# Antibody Fv design against a Sphingomonas XRE regulator

The target is a DNA-binding XRE family transcriptional regulator from an unclassified Sphingomonas, possibly just one domain of it.

Target sequence: MILIVRGATGNIAVDATAMDVRQRLGQNIRRLRRARGLAQEKFALQFGIDRTYVSGIERGARNPTVTIVQRFADALEVPIAELFAEHE

Starting heavy and light variable domains: VH: QVQLVESGGGSVQPGRSLRLSCEASGFTFSKYDMHWVRQPPGKGLEWVSSISKKGRYIAYADSVKGRFTISRDNARNSLYLQMNSLRLEDTAFYYCAKSSRITVREILALDYWGQGTLVTVSS VL: QSVLTQPPSASGTPGQRVTISCSGSSSIIGDDGAYWYQQLPGTAPKLLIYRSNKRASGVPDRFSGSRSGTSASLAISGLRSEDEADYYCAAADSSEALGRVFGTGTKVTVL

A model of the two together, with the target as the first chain:
Amino acid sequence: MILIVRGATGNIAVDATAMDVRQRLGQNIRRLRRARGLAQEKFALQFGIDRTYVSGIERGARNPTVTIVQRFADALEVPIAELFAEHE
Amino acid sequence: QVQLVESGGGSVQPGRSLRLSCEASGFTFSKYDMHWVRQPPGKGLEWVSSISKKGRYIAYADSVKGRFTISRDNARNSLYLQMNSLRLEDTAFYYCAKSSRITVREILALDYWGQGTLVTVSS
Amino acid sequence: QSVLTQPPSASGTPGQRVTISCSGSSSIIGDDGAYWYQQLPGTAPKLLIYRSNKRASGVPDRFSGSRSGTSASLAISGLRSEDEADYYCAAADSSEALGRVFGTGTKVTVL
């Protein structure tokens, strides 16, 4: 996968661009949520939070607190470390 | 040292019910997702059902949805499969299997399996 | 239903290299890759390979896995009589919620 990121010189191949920790968190939450068979809306209801906020976290657009991250791990039934795993 | 021991198999007529049990030892049962996989005699493996470590997330193969119910009792280190409305095609060895990791992304990394219990459905 | 296709049989003489293919759509063999199981006659399956190319604990290095696109491969080098077994690939079908697929199985015979 090539991450679509604009480089300093305009258009670059994004193979070498390091992923933001917020993007890694969001991608892992999305993958784990999908592995549990949950749509964003149902997951948001179980988490007790607005679906737009869940969507924002999954896109890497939000910087949730450590406590919020732990709540996601608990909801997904995984150790908190799995939310930061390097899996793609 | 990890052991998974299935029980409850037997011969039944179509339409009847059976309940399978799997007793676990040698690991912290409540930390792992658990699975049922079946194998008709002389045939290949077929995933049947999975349940997350706390029981919140459950999945079934389409062929058993609505008829089979997976459950677990973490206090007793036990996994169950309630099989209702049994059909001829449900005839198989049923294996209990443990995930090798506590992550859902590696749900097919089943590192320990029981020896299976035979369910025969025949008229 | 999703299918992972394997050849029904493969054979070799002791010391030879045997390979087993496993083909499916990209939605079946996705980012988590493929898994391989060995089933000796009369026994439960045993995990050999996870995430396409990683050996499970205690698995000899003459077993190796690889992946190319929507296909996966298990190779057995230095074939031994105790390798005579059924081999199954597996993958999580990401196009179906919680979908799990085992391959059709390959019987390896040591000649």

The site spans helices and loops within target residues 28–47 and 74–87. Numbering runs sequentially along each chain, without an antibody scheme. Every structure and binding effect here is computed rather than measured. The starting design, the initial running best, has no reliable pose.

## CDR-H2, CDR-H3 and the light loops

Variant 1 changes heavy S to V at position 52, light R to G at 51 and light L to F at 98. Predicted affinity falls. Neither design docks convincingly, so contacts offer no explanation.

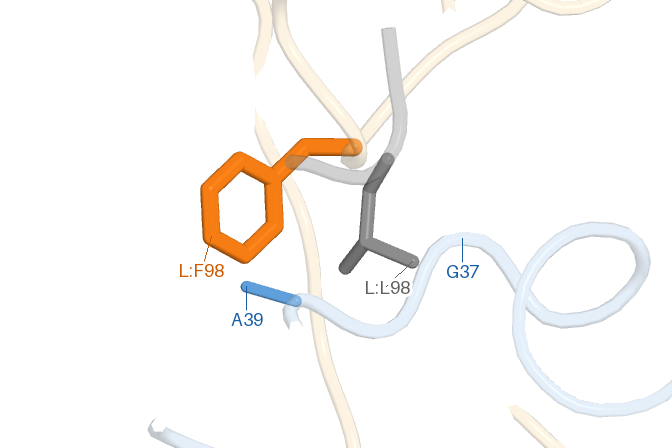
Light L to F at 98 near target G37 and A39, with the old binder laid onto the new pose (old side chain gray, new orange, target blue). Dashes in these pictures mark polar contacts in a single prediction; only those that persist from model to model count as bonds in the text.

Variant 2 combines heavy S to E at 52 and E to L at 106 with light D to E at 31 and L to A at 98. Predicted affinity again drops, and the pose remains uncertain.

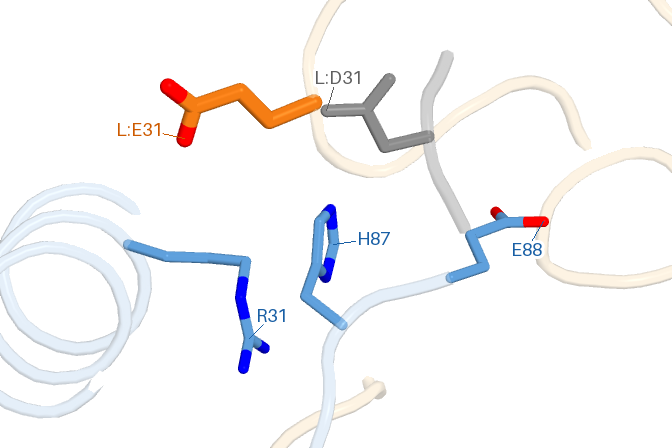
Light D to E at 31, with target R31, H87 and E88.

Variant 3 changes light D to Y at 32. Predicted affinity rises, making this the running best. A credible pose appears, with light Y32 lying against target R31 and hydrogen-bonding to its backbone. The ring probably offers a packing surface that aspartate lacks.

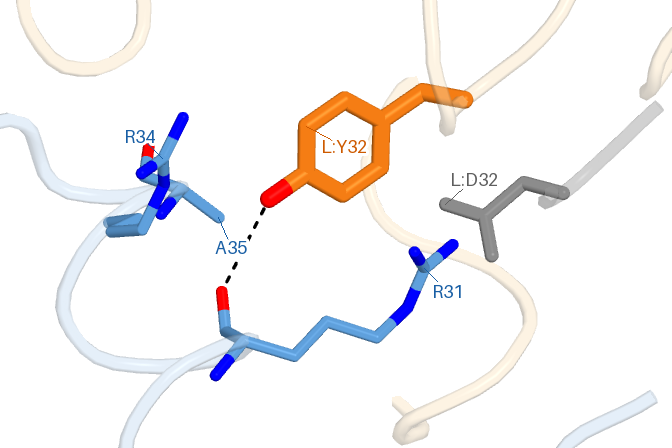
Light D to Y at 32, with target R31, R34 and A35.

## CDR-H3 and CDR-H2

Variant 4 changes heavy I to E at 107, and predicted affinity falls sharply. The isoleucine rests on target A35; with glutamate, no dependable pose remains. A charge likely suits this small nonpolar contact poorly.

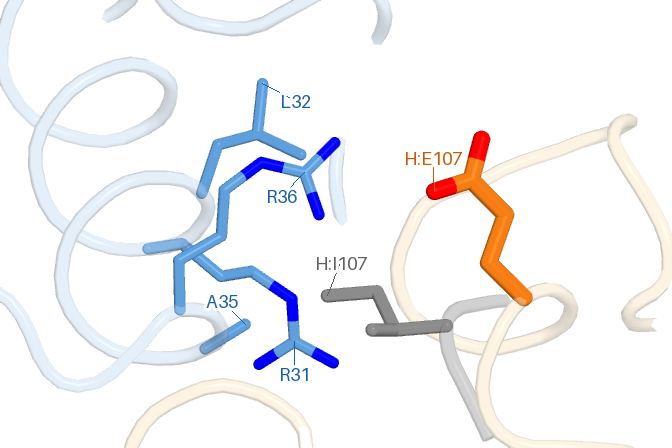
Heavy I to E at 107, laid onto the earlier pose, with target R31, L32, A35 and R36.

Variant 5 changes heavy T to Y at 103. The fall in predicted affinity is large. Threonine sits against target E82, and the pose dissolves with tyrosine, perhaps for lack of room.

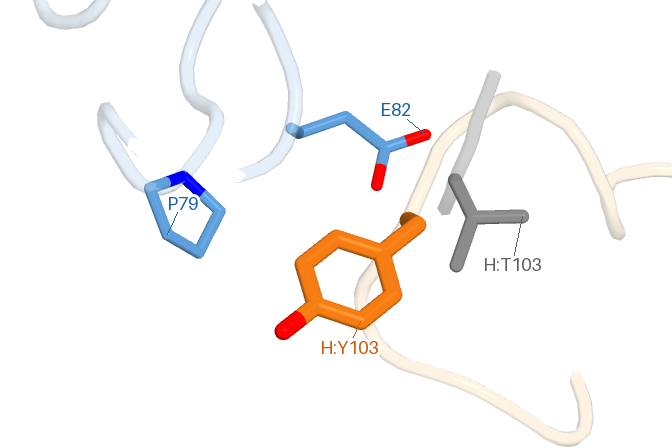
Heavy T to Y at 103, with target P79 and E82.

Variant 6 makes four heavy changes: K to P at 53, V to T at 104, I to N at 107 and L to I at 110. Predicted affinity declines, and docking becomes uncertain. In the running best, heavy K53 hydrogen-bonds to target E77, while heavy V104 nestles among target N28, L32, E82 and H87. Proline lacks a backbone NH, and threonine and asparagine add polarity at packing positions; any could contribute.

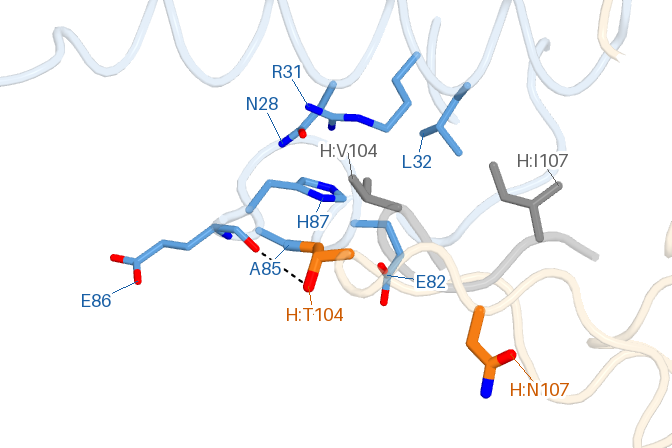
Heavy V to T at 104 and I to N at 107, with target residues including N28, L32, E82 and H87.

Variant 7 changes heavy R to K at 56, R to H at 105 and I to Q at 107. Predicted affinity falls. The pose shifts, heavy 56 loses its salt bridge to target E77, and heavy K53 gives up its hydrogen bonds there and nears target R36. These like charges may outweigh the new backbone bond between heavy Q107 and target A35.

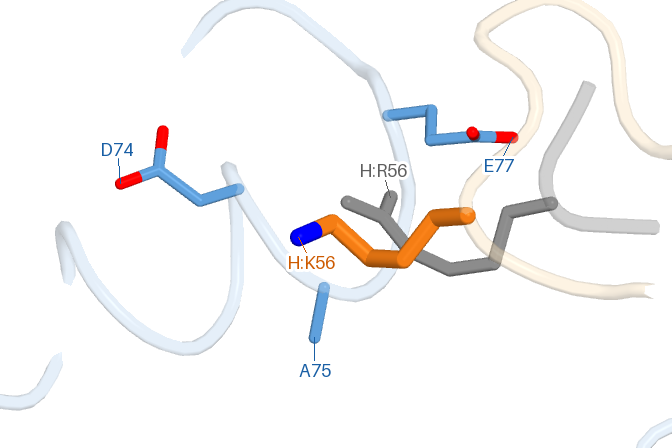
Heavy R to K at 56, with target D74, A75 and E77.

Variant 8 pairs heavy K to N at 53 with Y to F at 57, and predicted affinity goes down. Asparagine keeps the hydrogen bonds to target E77 but not the packing. Phenylalanine still packs but, lacking a hydroxyl, cannot bond to the backbone of target A75. Either loss may matter.

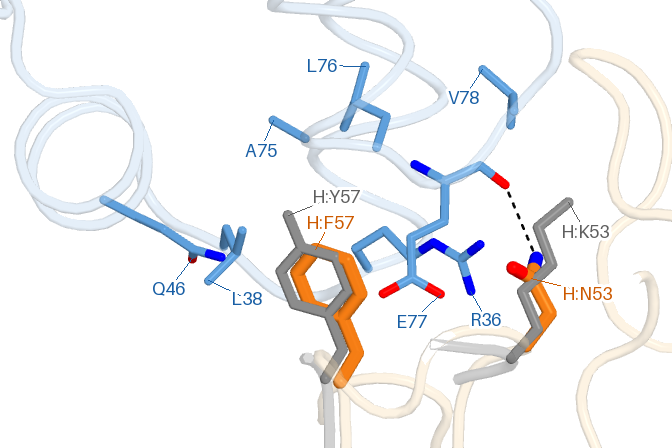
Heavy Y to F at 57 and K to N at 53, with target residues including R36, L38, A75 and E77.

Variant 9 changes heavy Y to H at 57 and light E to V at 96. Predicted affinity climbs, and both carry forward. Histidine packs less widely than tyrosine but preserves the bond to the backbone of target A75. Light 96 makes no lasting contact either way, so the contacts leave the gain unexplained.

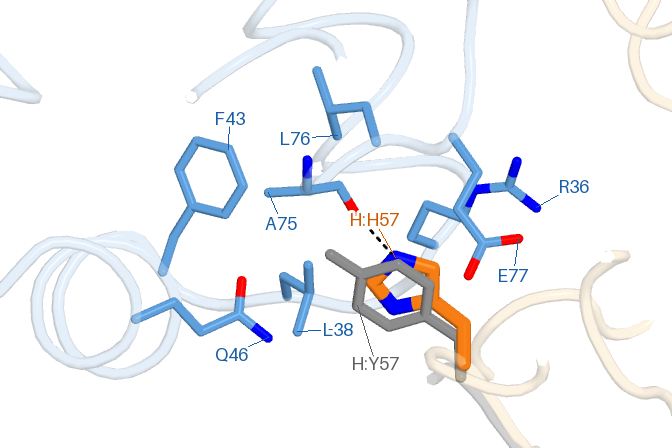
Heavy Y to H at 57, with target residues including R36, A75 and E77.

## CDR-H1, CDR-L1 and neighbouring loops

Variant 10 changes heavy D to N at 33, heavy R to M at 56 and light Y to H at 32. Predicted affinity plunges, and no trustworthy pose survives. The heavy changes remove the charges behind two salt bridges, heavy D33 to target R36 and heavy R56 to target E77, a plausible cause.

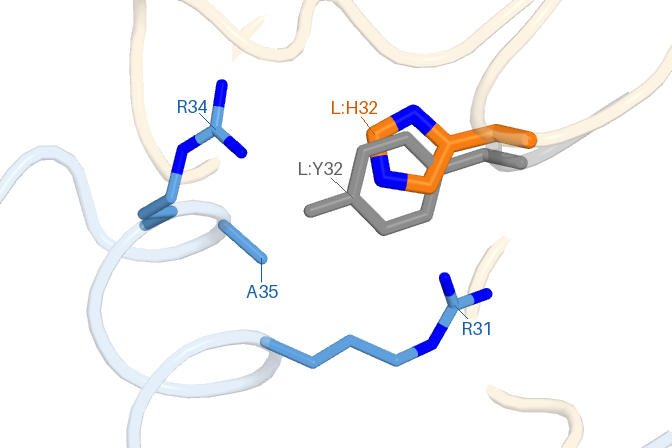
Light Y to H at 32, laid onto the earlier pose, with target R31, R34 and A35.

Variant 11 combines heavy D to E at 33, K to R at 54 and V to P at 104 with light Y to F at 32. Predicted affinity falls steeply. Both charges are conserved, yet the pose is lost. Proline may disrupt the backbone bonds from heavy 104 to target R31 and E82, though no change is isolated.

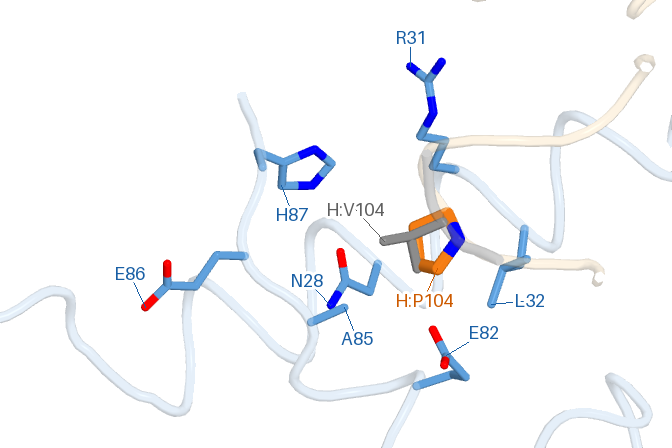
Heavy V to P at 104, with target residues including R31, L32 and E82.

Variant 12 changes heavy D to Q at 33, T to N at 103 and I to E at 107. Predicted affinity is far lower, again without a settled pose. Heavy E107 is damaging alone, so this says little about the other two.

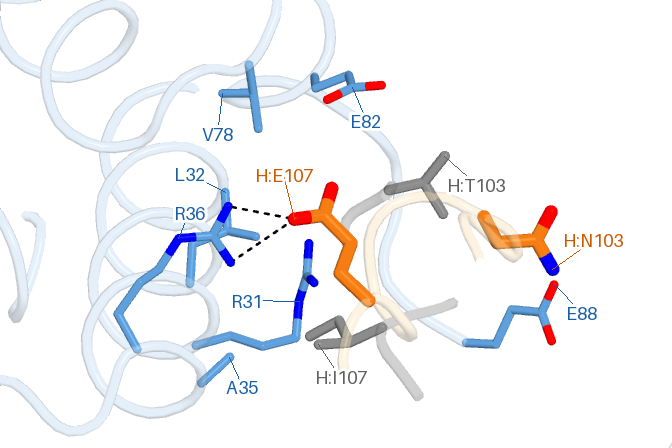
Heavy I to E at 107 and T to N at 103, with target residues including A35, R36 and E82.

Variant 13 changes heavy R to G at 105, light Y to F at 32 and light L to I at 98. Predicted affinity falls. Light F32 and I98 touch more target residues, but phenylalanine drops the bond to the backbone of target R31, and glycine abandons target E88. The extra packing apparently does not compensate.

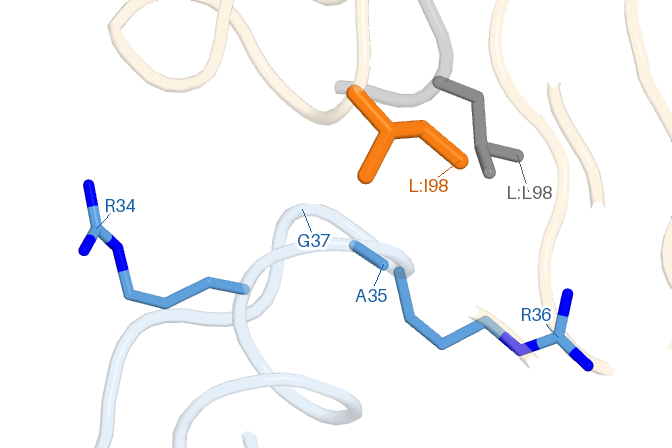
Light L to I at 98, with target R34, A35, R36 and G37.

## Heavy loops and CDR-L3

Variant 14 changes heavy R to K at 56, I to Y at 102 and L to I at 110. Predicted affinity rises, and all three are kept. Isoleucine 102 only grazes target L32, R36 and V78, whereas tyrosine packs against them and bonds to the L32 backbone, plausibly filling spare space. Heavy 56 loses its salt bridge, as in variant 7, so that bridge seems dispensable. Heavy 110 has no persistent contact.

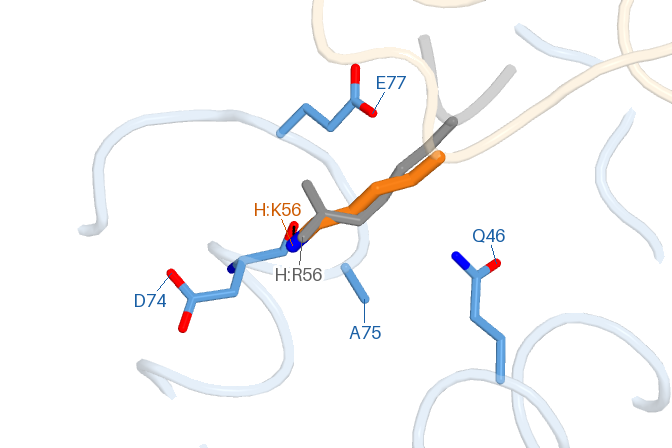
Heavy R to K at 56, with target Q46, D74, A75 and E77.

Variant 15 combines heavy K to D at 31 with light I to N at 28, A to P at 92 and A to S at 97. Predicted affinity increases, giving a new running best. Only light 97 steadily touches the target, bonding to the backbone of G37 through its own backbone as alanine and apparently through its hydroxyl as serine. Heavy H57 gains target F43 while other contacts lapse, leaving the cause unclear.

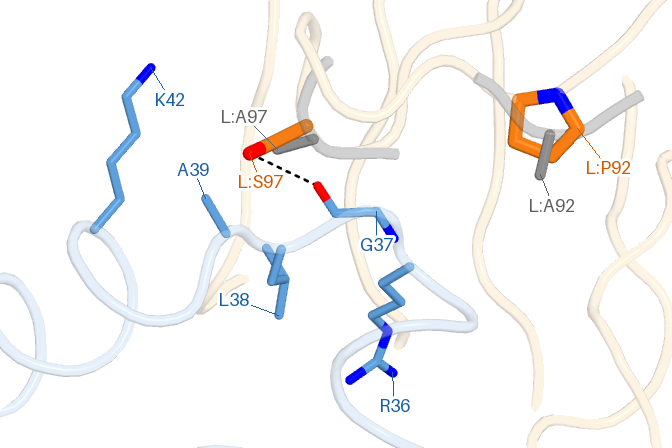
Light A to S at 97 and A to P at 92, with target R36, G37, L38, A39 and K42.

## The whole interface

Variant 15 is the overall best, with a confidently modelled interface and predicted affinity far above the start.

Final sequences: VH: QVQLVESGGGSVQPGRSLRLSCEASGFTFSDYDMHWVRQPPGKGLEWVSSISKKGKHIAYADSVKGRFTISRDNARNSLYLQMNSLRLEDTAFYYCAKSSRYTVREILAIDYWGQGTLVTVSS VL: QSVLTQPPSASGTPGQRVTISCSGSSSNIGDYGAYWYQQLPGTAPKLLIYRSNKRASGVPDRFSGSRSGTSASLAISGLRSEDEADYYCAAPDSSVSLGRVFGTGTKVTVL

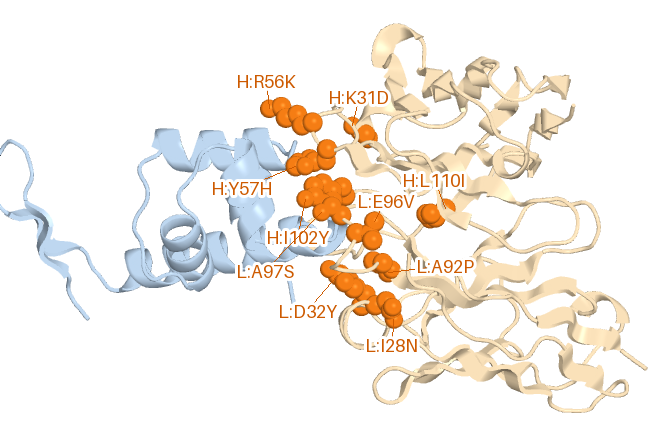
The final complex, target pale blue and binder pale orange, with side chains that differ from the start as orange spheres.

The predictions favor tyrosine at light 32, against the helix bearing target R31 and R34; this is the only gain traced to a single change. They also favor heavy 52–56 surrounding target E77 with hydrogen bonds, many from backbone, and heavy D33 pairing with target R36.

Rings that both pack and hydrogen-bond appear well suited: heavy H57 at target A75 and heavy Y102 among target L32, R36 and V78. Compact, nonpolar heavy V104 fits between target L32 and E82, while light S97 and L98 meet target G37 and R36.

The clearest things to avoid are glutamate at heavy 107 and tyrosine at heavy 103. Replacing heavy D33 or V104, or removing the hydrogen-bonding group at heavy 57 or light 32, also accompanies lower predicted affinity, though only in combination with other changes.